Designing a minibinder for a type-4 uracil-DNA glycosylase

A tryptophan, set in a helix among arginines and a leucine, is the most distinctive residue of this site on the type-4 uracil-DNA glycosylase from Ferrovibrio. Nothing here is measured: every structure and every outcome is a computed prediction.

Target sequence: MNATEIPDFPPSLLDVALFYAEAGVDEAIGEQPVDRTVAPPPRPQAKPQPTAAVPPAAAAGPALGSGVQAALAARAPQPVSLTAQAAESAATSAARACNTIAELEAAIRAFDGCGLKATATNTVIARGNPQAPLMIVGEAPGRDEDAQGLPFVGESGQLLDKMLKAIGRDESNVYISNMLFWRPPGNRDPSTEEIVACRPFIERLIELVQPKVLVCTGKFSTATLLGTTQGITRVRGRWHEYAKGDVKVPAMPMLHPAYLLRQPGVKREAWRDMLELAAKLDELGA

Starting binder, 88 residues: MSEKEKEIKELKEQFKKTKEQMAAMVEMMTGIPFDYDSSDNPNIDTNKFAEQLLKRMIKFGILFALPPFIKLVIKLRKLKKKILELEQ

Folding the sequences together gives this model.
């Protein structure tokens, strides 16, 4: 329909929507997203309640008091082993020596401080454009990723590709990696030791890529890179800040695409997060 | 290839990608594939294409995505107009 002509019949819904958009109404609705590049304030910790919060001890008696002590210890964060600290230190030294992505990839492939390497078929590092303004960090390779040597190529990766396409993004303007570079057997969750051992490499990769925006998909990448103690469902879609070395960029926790495959009912929330991501990228000229 | 032919090729690629983005936006949220002309041909009925996608957005209650969708409709119409003018 020409802008200067009046149609012979009532205007369509499309004509009405275009009319409001041309009048600038969409600027109030969608052009100025809330820009929260700072990490959210720490949540107040619930005060330990020495008497009121103590549930009754389990049926285990005093001769079995080690079970209560073990339960209390299991509630506290577990310290990493000396072996995991040594692996992290070795990874830090190796990553620091790398000044290009090619050098870092070679260092990751040569690294022996993560036990997952013994059972993995391939080292899985990254795909996409290393000069991209958007970098996405997932959690760990699965079966298809391990077989192909590329991150996010299974069903969850194909969903991620569709989500990115919906905001005009693909491998030419996205860089995709994980917290771990080797598949956990049986696709189990990453251990603290494995994350600690690999963290220096993913942090150096982010530093070498210099993205304008970071996305952390899932609870492990979010907790490790952004330092939040809240569950992913509470923090998803909110802007945090990733700050390490000379990188200081807005970062968004998102639901992992594998979770979306299991829980289709949350796709609407994931799409709202993707639209917020797209708005941030547009704001930064990315 | 002339500078004009190069520009037309570039605009047609953007036109194709804009359609793909519009369809992907609606398909992702509805879970229902959308059948459309996925080529770079600018002579399709872009208003009909956009209206069919808009109707799905209304049916599935996903109008919170309307502002970014309308920006793509505007982009698509501008690309079509420019390609057809250059091909005259």
């Amino acid at each position: 329909m020409n802008a200067t002509e009046i149609p012979d019949f009532p205007p369509s819904l499309l004509d009405v929507a275009l009319f409001y958009a041309e009048a600038g109404v969409d600027e109030a609705i969608g052009e100025q997203p809330v820009d929260r590049t700072v990490a959210p304030p720490p949540r107040p910790q619930a005060k330990p309640q020495p008497t009121a919060a103590v549930p009754p001890a389990a049926a285990a008696g005093p001769a079995l008091g080690s079970g209560v002590q073990a339960a209390l210890a299991a509630r506290a964060p577990q310290p990493v082993s000396l072996t995991a600290q040594a692996a992290e230190s070795a990874a830090t030294s190796a990553a620091r020596a790398c000044n290009t992505i090619a050098e870092l990839e070679a260092a990751i492939r040569a690294f022996d401080g993560c036990g997952l390497k013994a059972t993995a078929t391939n080292t899985v590092i990254a795909r996409g454009n290393p000069q991209a303004p958007l970098m996405i960090v997932g959690e760990a390779p699965g079966r298809d990723e391990d077989a192909q040597g590329l991150p996010f190529v299974g069903e969850s990766g194909q969903l991620l590709d569709k989500m990115l396409k919906a905001i005009g993004r693909d491998e030419s303007n996205v860089y995709i990696s994980n917290m771990l570079f080797w598949r956990p057997p049986g696709n189990r969750d990453p251990s603290t030791e494995e994350i600690v051992a690999c963290r220096p490499f993913i942090e150096r990769l982010i530093e070498l890529v210099q993205p304008k925006v970071l996305v952390c998909t899932g609870k492990f990448s979010t907790a490790t890179l952004l330092g939040t103690t809240q569950g992913i469902t509470r923090v998803r879609g909110r802007w945090h800040e990733y700050a390490k070395g000379d990188v200081k960029v807005p970062a968004m926790p998102m639901l992992h695409p594998a979770y979306l495959l299991r829980q289709p009912g949350v796709k609407r929330e994931a799409w709202r997060d993707m639209l917020e991501l797209a708005a941030k990228l547009d704001e930064l000229g990315a | 290839m002339s500078e004009k032919e190069k520009e037309i090729k570039e605009l047609k690629e953007q036109f194709k990608k804009t359609k793909e983005q519009m369809a992907a936006m609606v398909e992702m949220m509805t879970g229902i594939p959308f059948d459309y002309d996925s080529s770079d041909n600018p002579n399709i009925d872009t208003n009909k294409f956009a209206e069919q996608l808009l109707k799905r957005m209304i049916k599935f209650g996903i109008l919170f995505a309307l502002p970014p969708f309308i920006k793509l409709v505007i982009k698509l119409r501008k690309l079509k107009k420019k390609i057809l003018e250059l091909e005259q």

At the start, the binder's first helix lies against the target's Trp271 and the stretch around Ala166. Its second helix covers the target's Leu13 and Leu14, and its third meets target residues including Arg268, Trp271, Leu275 and Leu18. Each design makes one edit to the running best, initially the starting binder.

1. The binder's Pro68, in the third helix, rests on the target's Leu275. Would tyrosine in place of Pro68 hurt how this binder sticks? Prediction: No, it should help. Tyr68 keeps that contact and also reaches the target's Ala278, so the larger ring probably covers more nonpolar surface. The edit is carried forward.

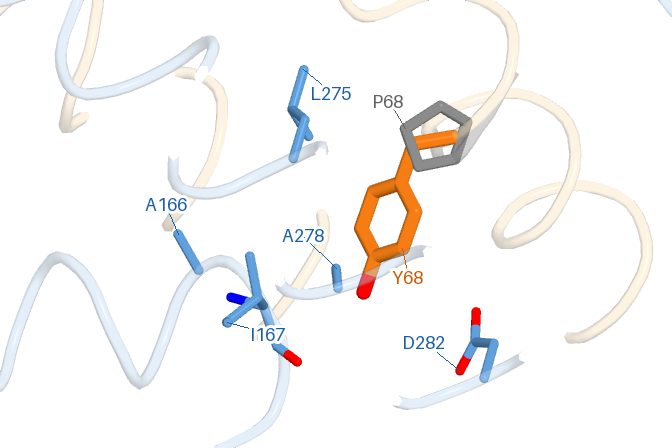
Tyrosine (orange) in place of the binder's Pro68 (gray), with the target's Ile167, Leu275 and Ala278 in blue. In every panel, a dashed line is a polar contact in that particular model; the text counts only contacts that most of the models share.

2. The binder's Lys80, in the third helix, has no lasting contact with the target. Can you put arginine in place of Lys80 without worrying about losing binding? Prediction: Yes, binding is expected to hold steady. Arginine finds no stable partner either, and keeping a positive charge outside the interface presumably changes little. The running best retains lysine.

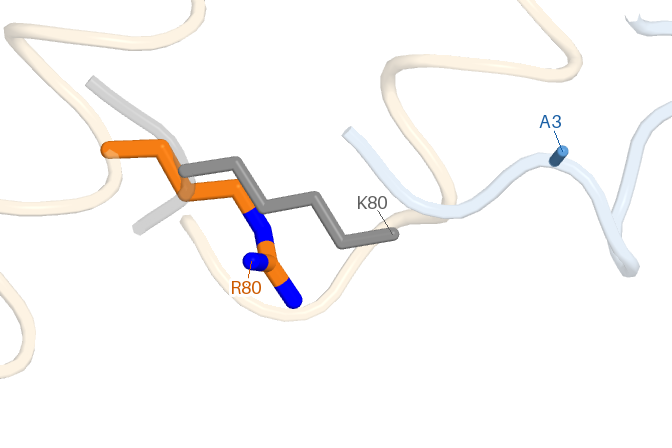
Arginine in place of the binder's Lys80, with the target's Ala3.

3. The binder's Ala65, in the third helix, grazes the target's Trp271 and Leu275. Is it true, as a colleague might think, that the design with tyrosine in place of Ala65 binds more poorly than the running best? Prediction: Yes, modelled binding is weaker. Tyr65 presses against both residues, but the binder shifts and its Phe64 loses contact with the same pair. The new ring seems to crowd out its neighbour, and alanine stays.

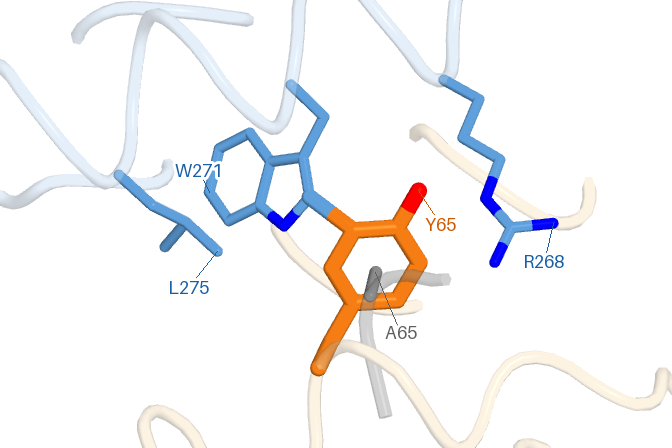
Tyrosine in place of the binder's Ala65, with the target's Arg268, Trp271 and Leu275.

4. The binder's Glu10, in the first helix, sits clear of the target. Would lysine in place of Glu10 disrupt binding? Prediction: No, computed binding looks undisturbed. Lys10 is also out of contact, which may be why the charge reversal matters little. The binder's Met25 picks up the target's Ala166 to no evident benefit, and the edit is set aside.

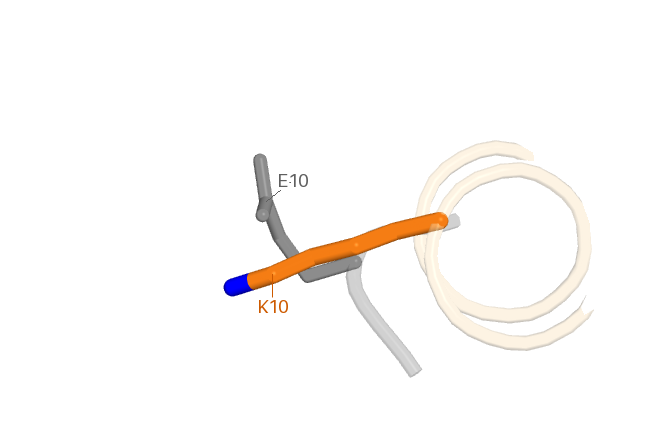
Lysine in place of the binder's Glu10, with no target residue close enough to draw.

5. The binder's Ile62, early in the third helix, just brushes the target's Arg268. What does leucine in place of Ile62 do to affinity? Prediction: It leaves predicted affinity about where it is. Leucine makes the same light contact, as seems reasonable for a side chain of equal size and similar greasiness. Isoleucine remains.

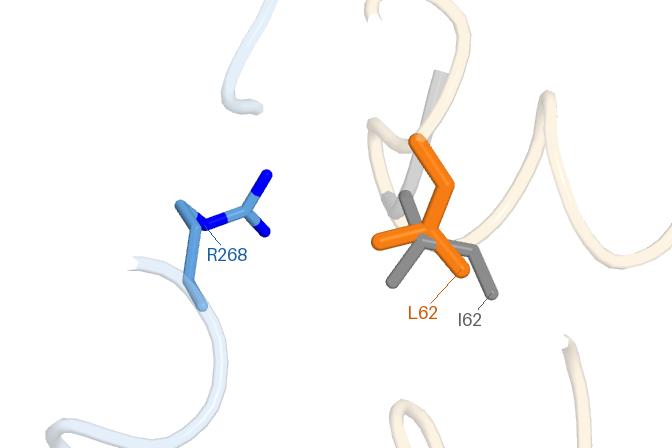
Leucine in place of the binder's Ile62, with the target's Arg268.

6. The binder's Phe64, in the third helix, nestles among the target's Arg268, Trp271, Arg272 and Leu275. Should glutamine in place of Phe64 be considered a downgrade from the running best? Prediction: Yes, a downgrade. Gln64 forms a hydrogen bond to the backbone of Arg268, but the ring's packing is gone. That bond apparently cannot replace a broad nonpolar face lying against tryptophan, leucine and the arginines' carbon chains. Phenylalanine stays.

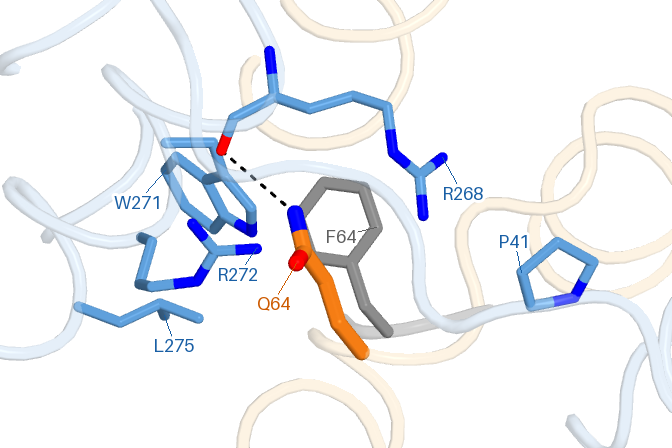
Glutamine in place of the binder's Phe64, with the target's Arg268, Trp271, Arg272 and Leu275.

7. The binder's Pro67, in the third helix, touches the target's Ile29 in the starting design but has no consistent partner in the running best. Would isoleucine in place of Pro67 hurt how the binder sticks? Prediction: Yes, it is predicted to hurt. Ile67 only skims the target's Ala21, and the binder changes position. Proline's rigid backbone may help shape this part of the helix, though the contacts do not settle the cause. The edit is dropped.

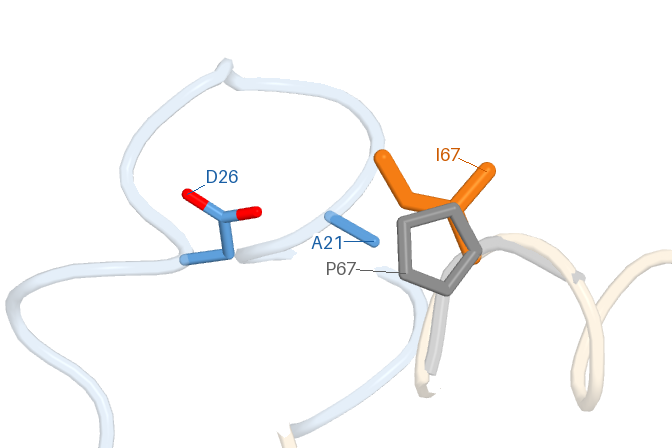
Isoleucine in place of the binder's Pro67, with the old binder laid onto the new pose and the target's Ala21 and Asp26 shown.

8. The binder's Glu51, in the second helix, hydrogen-bonds to the target's Ser12, leans on Leu14 and lies near the similarly charged Asp15. Can you order aspartate in place of Glu51 without fear of losing binding? Prediction: Yes, modelled binding holds. The shorter Asp51 loses the hydrogen bond and scarcely reaches Ser12 and Leu14, but it is no longer close to Asp15. Lost contact and eased repulsion may cancel out. The running best is unchanged.

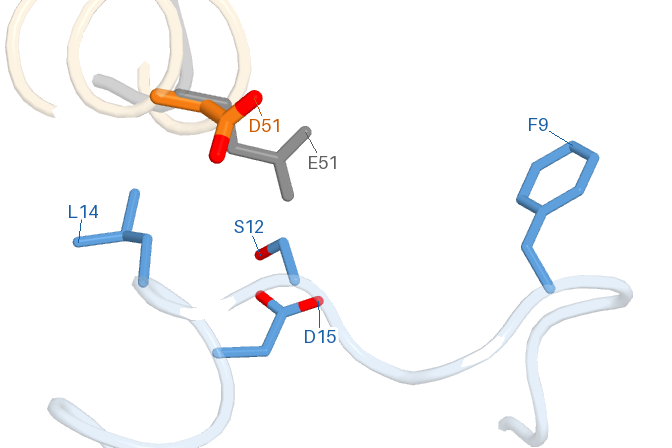
Aspartate in place of the binder's Glu51, with the target's Ser12, Leu14 and Asp15.

9. The binder's Leu54, in the second helix, lies against the target's Leu13 and Leu14. A colleague suspects that methionine in place of Leu54 weakens binding; do you agree? Prediction: No, computed binding is comparable. The binder moves, yet Met54 meets the same leucines, which suggests that either nonpolar side chain suits this patch. Leu54 is retained.

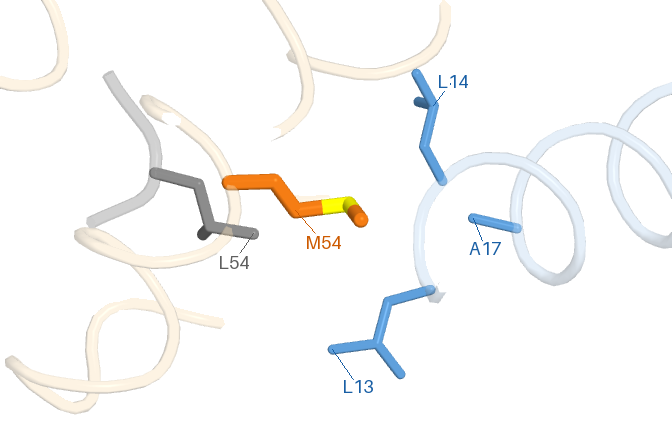
Methionine in place of the binder's Leu54, with the target's Leu13, Leu14 and Ala17.

10. The binder's Tyr68, in the third helix, covers the target's Leu275 and Ala278. Would leucine in place of Tyr68 disrupt binding? Prediction: Yes, binding is expected to suffer. Leu68 reaches only Leu275. New contacts from the binder's Met25 and Ala65, to the target's Ala166 and Trp271 respectively, do not make up the difference. Greasiness without the ring's reach seems insufficient, and tyrosine stays.

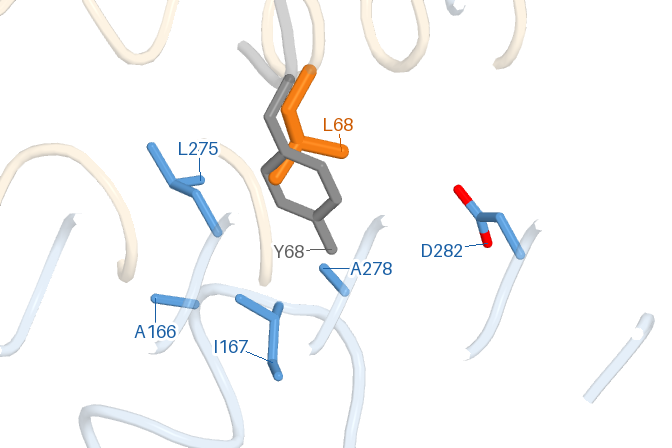
Leucine in place of the binder's Tyr68, with the target's Ile167, Leu275 and Ala278.

11. The binder's Met29, in the first helix, sits against the target's Trp271. What does glutamine in place of Met29 do to affinity? Prediction: It raises predicted affinity. Gln29 lies along the target's Lys267 and Arg268 and hydrogen-bonds to the backbone of Arg268. As the binder resettles, its Met28 gains a backbone hydrogen bond to Lys267, while its Met25 and Ile58 reach the target's Ala166 and Phe9 respectively. An amide plausibly suits this polar edge of the site, though the new pose may contribute too. The edit joins Tyr68 in the running best.

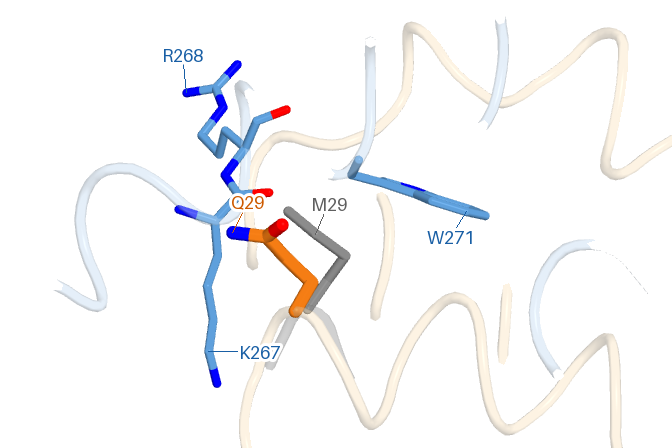
Glutamine in place of the binder's Met29, with the target's Lys267, Arg268 and Trp271.

12. The binder's Tyr68, in the third helix, now contacts the target's Ile167 and Leu275. Should asparagine in place of Tyr68 count as a downgrade? Prediction: Yes, a large one. The binder can no longer be placed reliably, so its new contacts are unknown. A short polar side chain probably covers this nonpolar patch poorly, in keeping with tyrosine's advantage over proline and leucine. The edit is discarded.

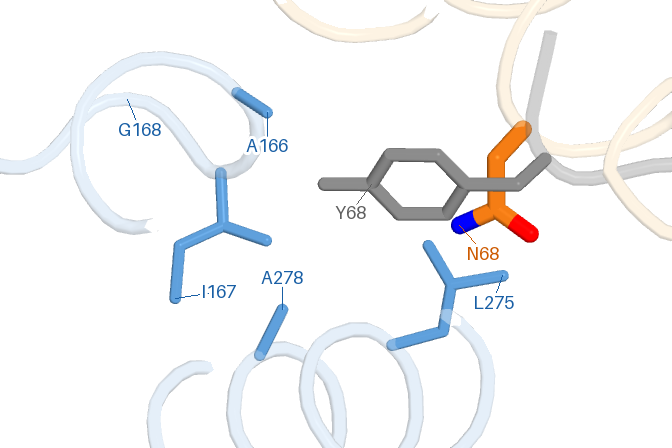
Asparagine in place of the binder's Tyr68, with the target's Ile167, Leu275 and Ala278.

13. The binder's Thr30, late in the first helix, makes no persistent contact with the target. Would aspartate in place of Thr30 hurt how the binder sticks? Prediction: No, it is expected to help greatly. Asp30 has no regular partner either, but the pose changes. The binder's Ala50 and Leu54 gain the target's Leu14 and Leu13 respectively, and its Glu51 nears the target's like-charged Asp15. Its Gln21 and Ile58 let go of the target's Ile167 and Phe9. These mixed changes do not explain so large a gain. The edit is carried forward.

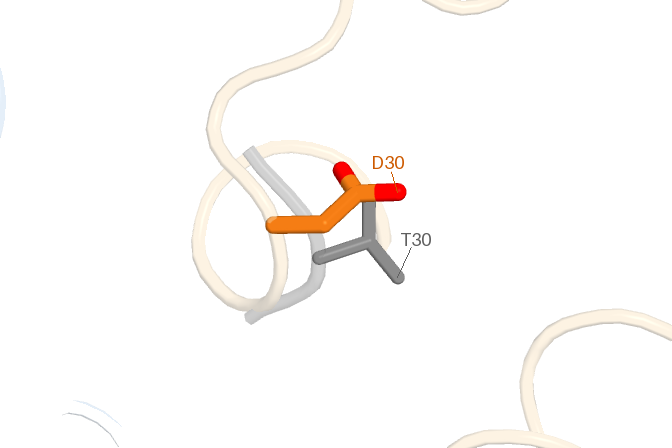
Aspartate in place of the binder's Thr30, with no target residue close enough to draw.

14. The binder's Ala24, in the first helix, tucks against the target's Lys162, Lys165 and Ala166. Can you order arginine in place of Ala24 without risking binding? Prediction: No, modelled binding drops sharply. Arg24 keeps Lys165 and Ala166, but both it and the binder's Glu27 lose their packing against Lys162, and the binder's Met28 loses its hydrogen bond to the target's Lys267. Gains elsewhere, including a salt bridge from the binder's Glu20 to Lys165, do not compensate. A long, positive side chain probably fits badly beside the lysines, through bulk, charge or both. Alanine stays.

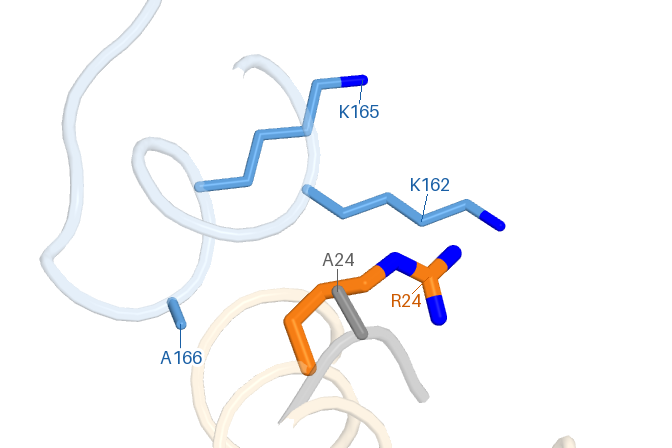
Arginine in place of the binder's Ala24, with the target's Lys162, Lys165 and Ala166.

15. The binder's Gln21, in the first helix, touches the target's Ala166 and Gly168 and hydrogen-bonds to the backbone of Ala166. Is a colleague justified in thinking that leucine in place of Gln21 weakens binding? Prediction: Yes, computed binding is far poorer. No trustworthy arrangement of the complex emerges. Leucine's side chain cannot form that hydrogen bond, which may be what holds this part of the helix in position. Glutamine is retained.

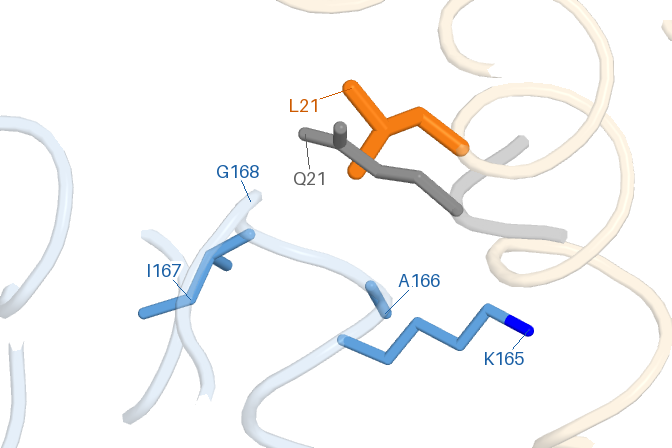
Leucine in place of the binder's Gln21, with the target's Ala166, Ile167 and Gly168.

The best overall is design 13, which combines tyrosine in place of Pro68, glutamine in place of Met29 and aspartate in place of Thr30. It is predicted to be far better than the starting binder, and its interface is modelled with confidence.

Final sequence: MSEKEKEIKELKEQFKKTKEQMAAMVEMQDGIPFDYDSSDNPNIDTNKFAEQLLKRMIKFGILFALPYFIKLVIKLRKLKKKILELEQ

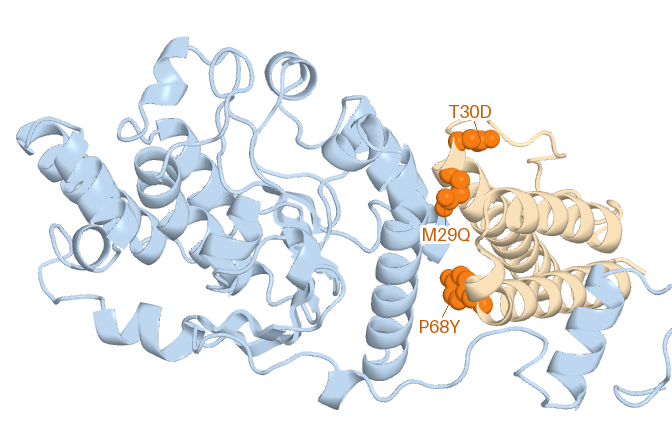
The whole final complex, with the target pale blue, the binder pale orange and the side chains that differ from the start as orange spheres.

What does this target want from a binder? The predictions favor aromatic rings at binder positions 64 and 68, over the target's Trp271 and Leu275, with a small residue at 65 beside them. In the first helix they favor glutamine at 21 to bond with the target's backbone and alanine at 24 to fit beside its lysines. They also favor glutamine at 29 and aspartate at 30, although neither holds a steady contact in the final complex.

The binder's Met25 and Met28 on the target's Trp271, and its Glu27 in a salt bridge with the target's Lys162, are also part of the modelled interface but go untested. Against the target's Leu13 and Leu14, either leucine or methionine serves at binder position 54, and the edits tried at 10, 51, 62 and 80 make little difference. The predictions argue against giving up either ring, putting a bulky residue at 65 or arginine at 24, exchanging Pro67 for isoleucine, and removing the amide at 21.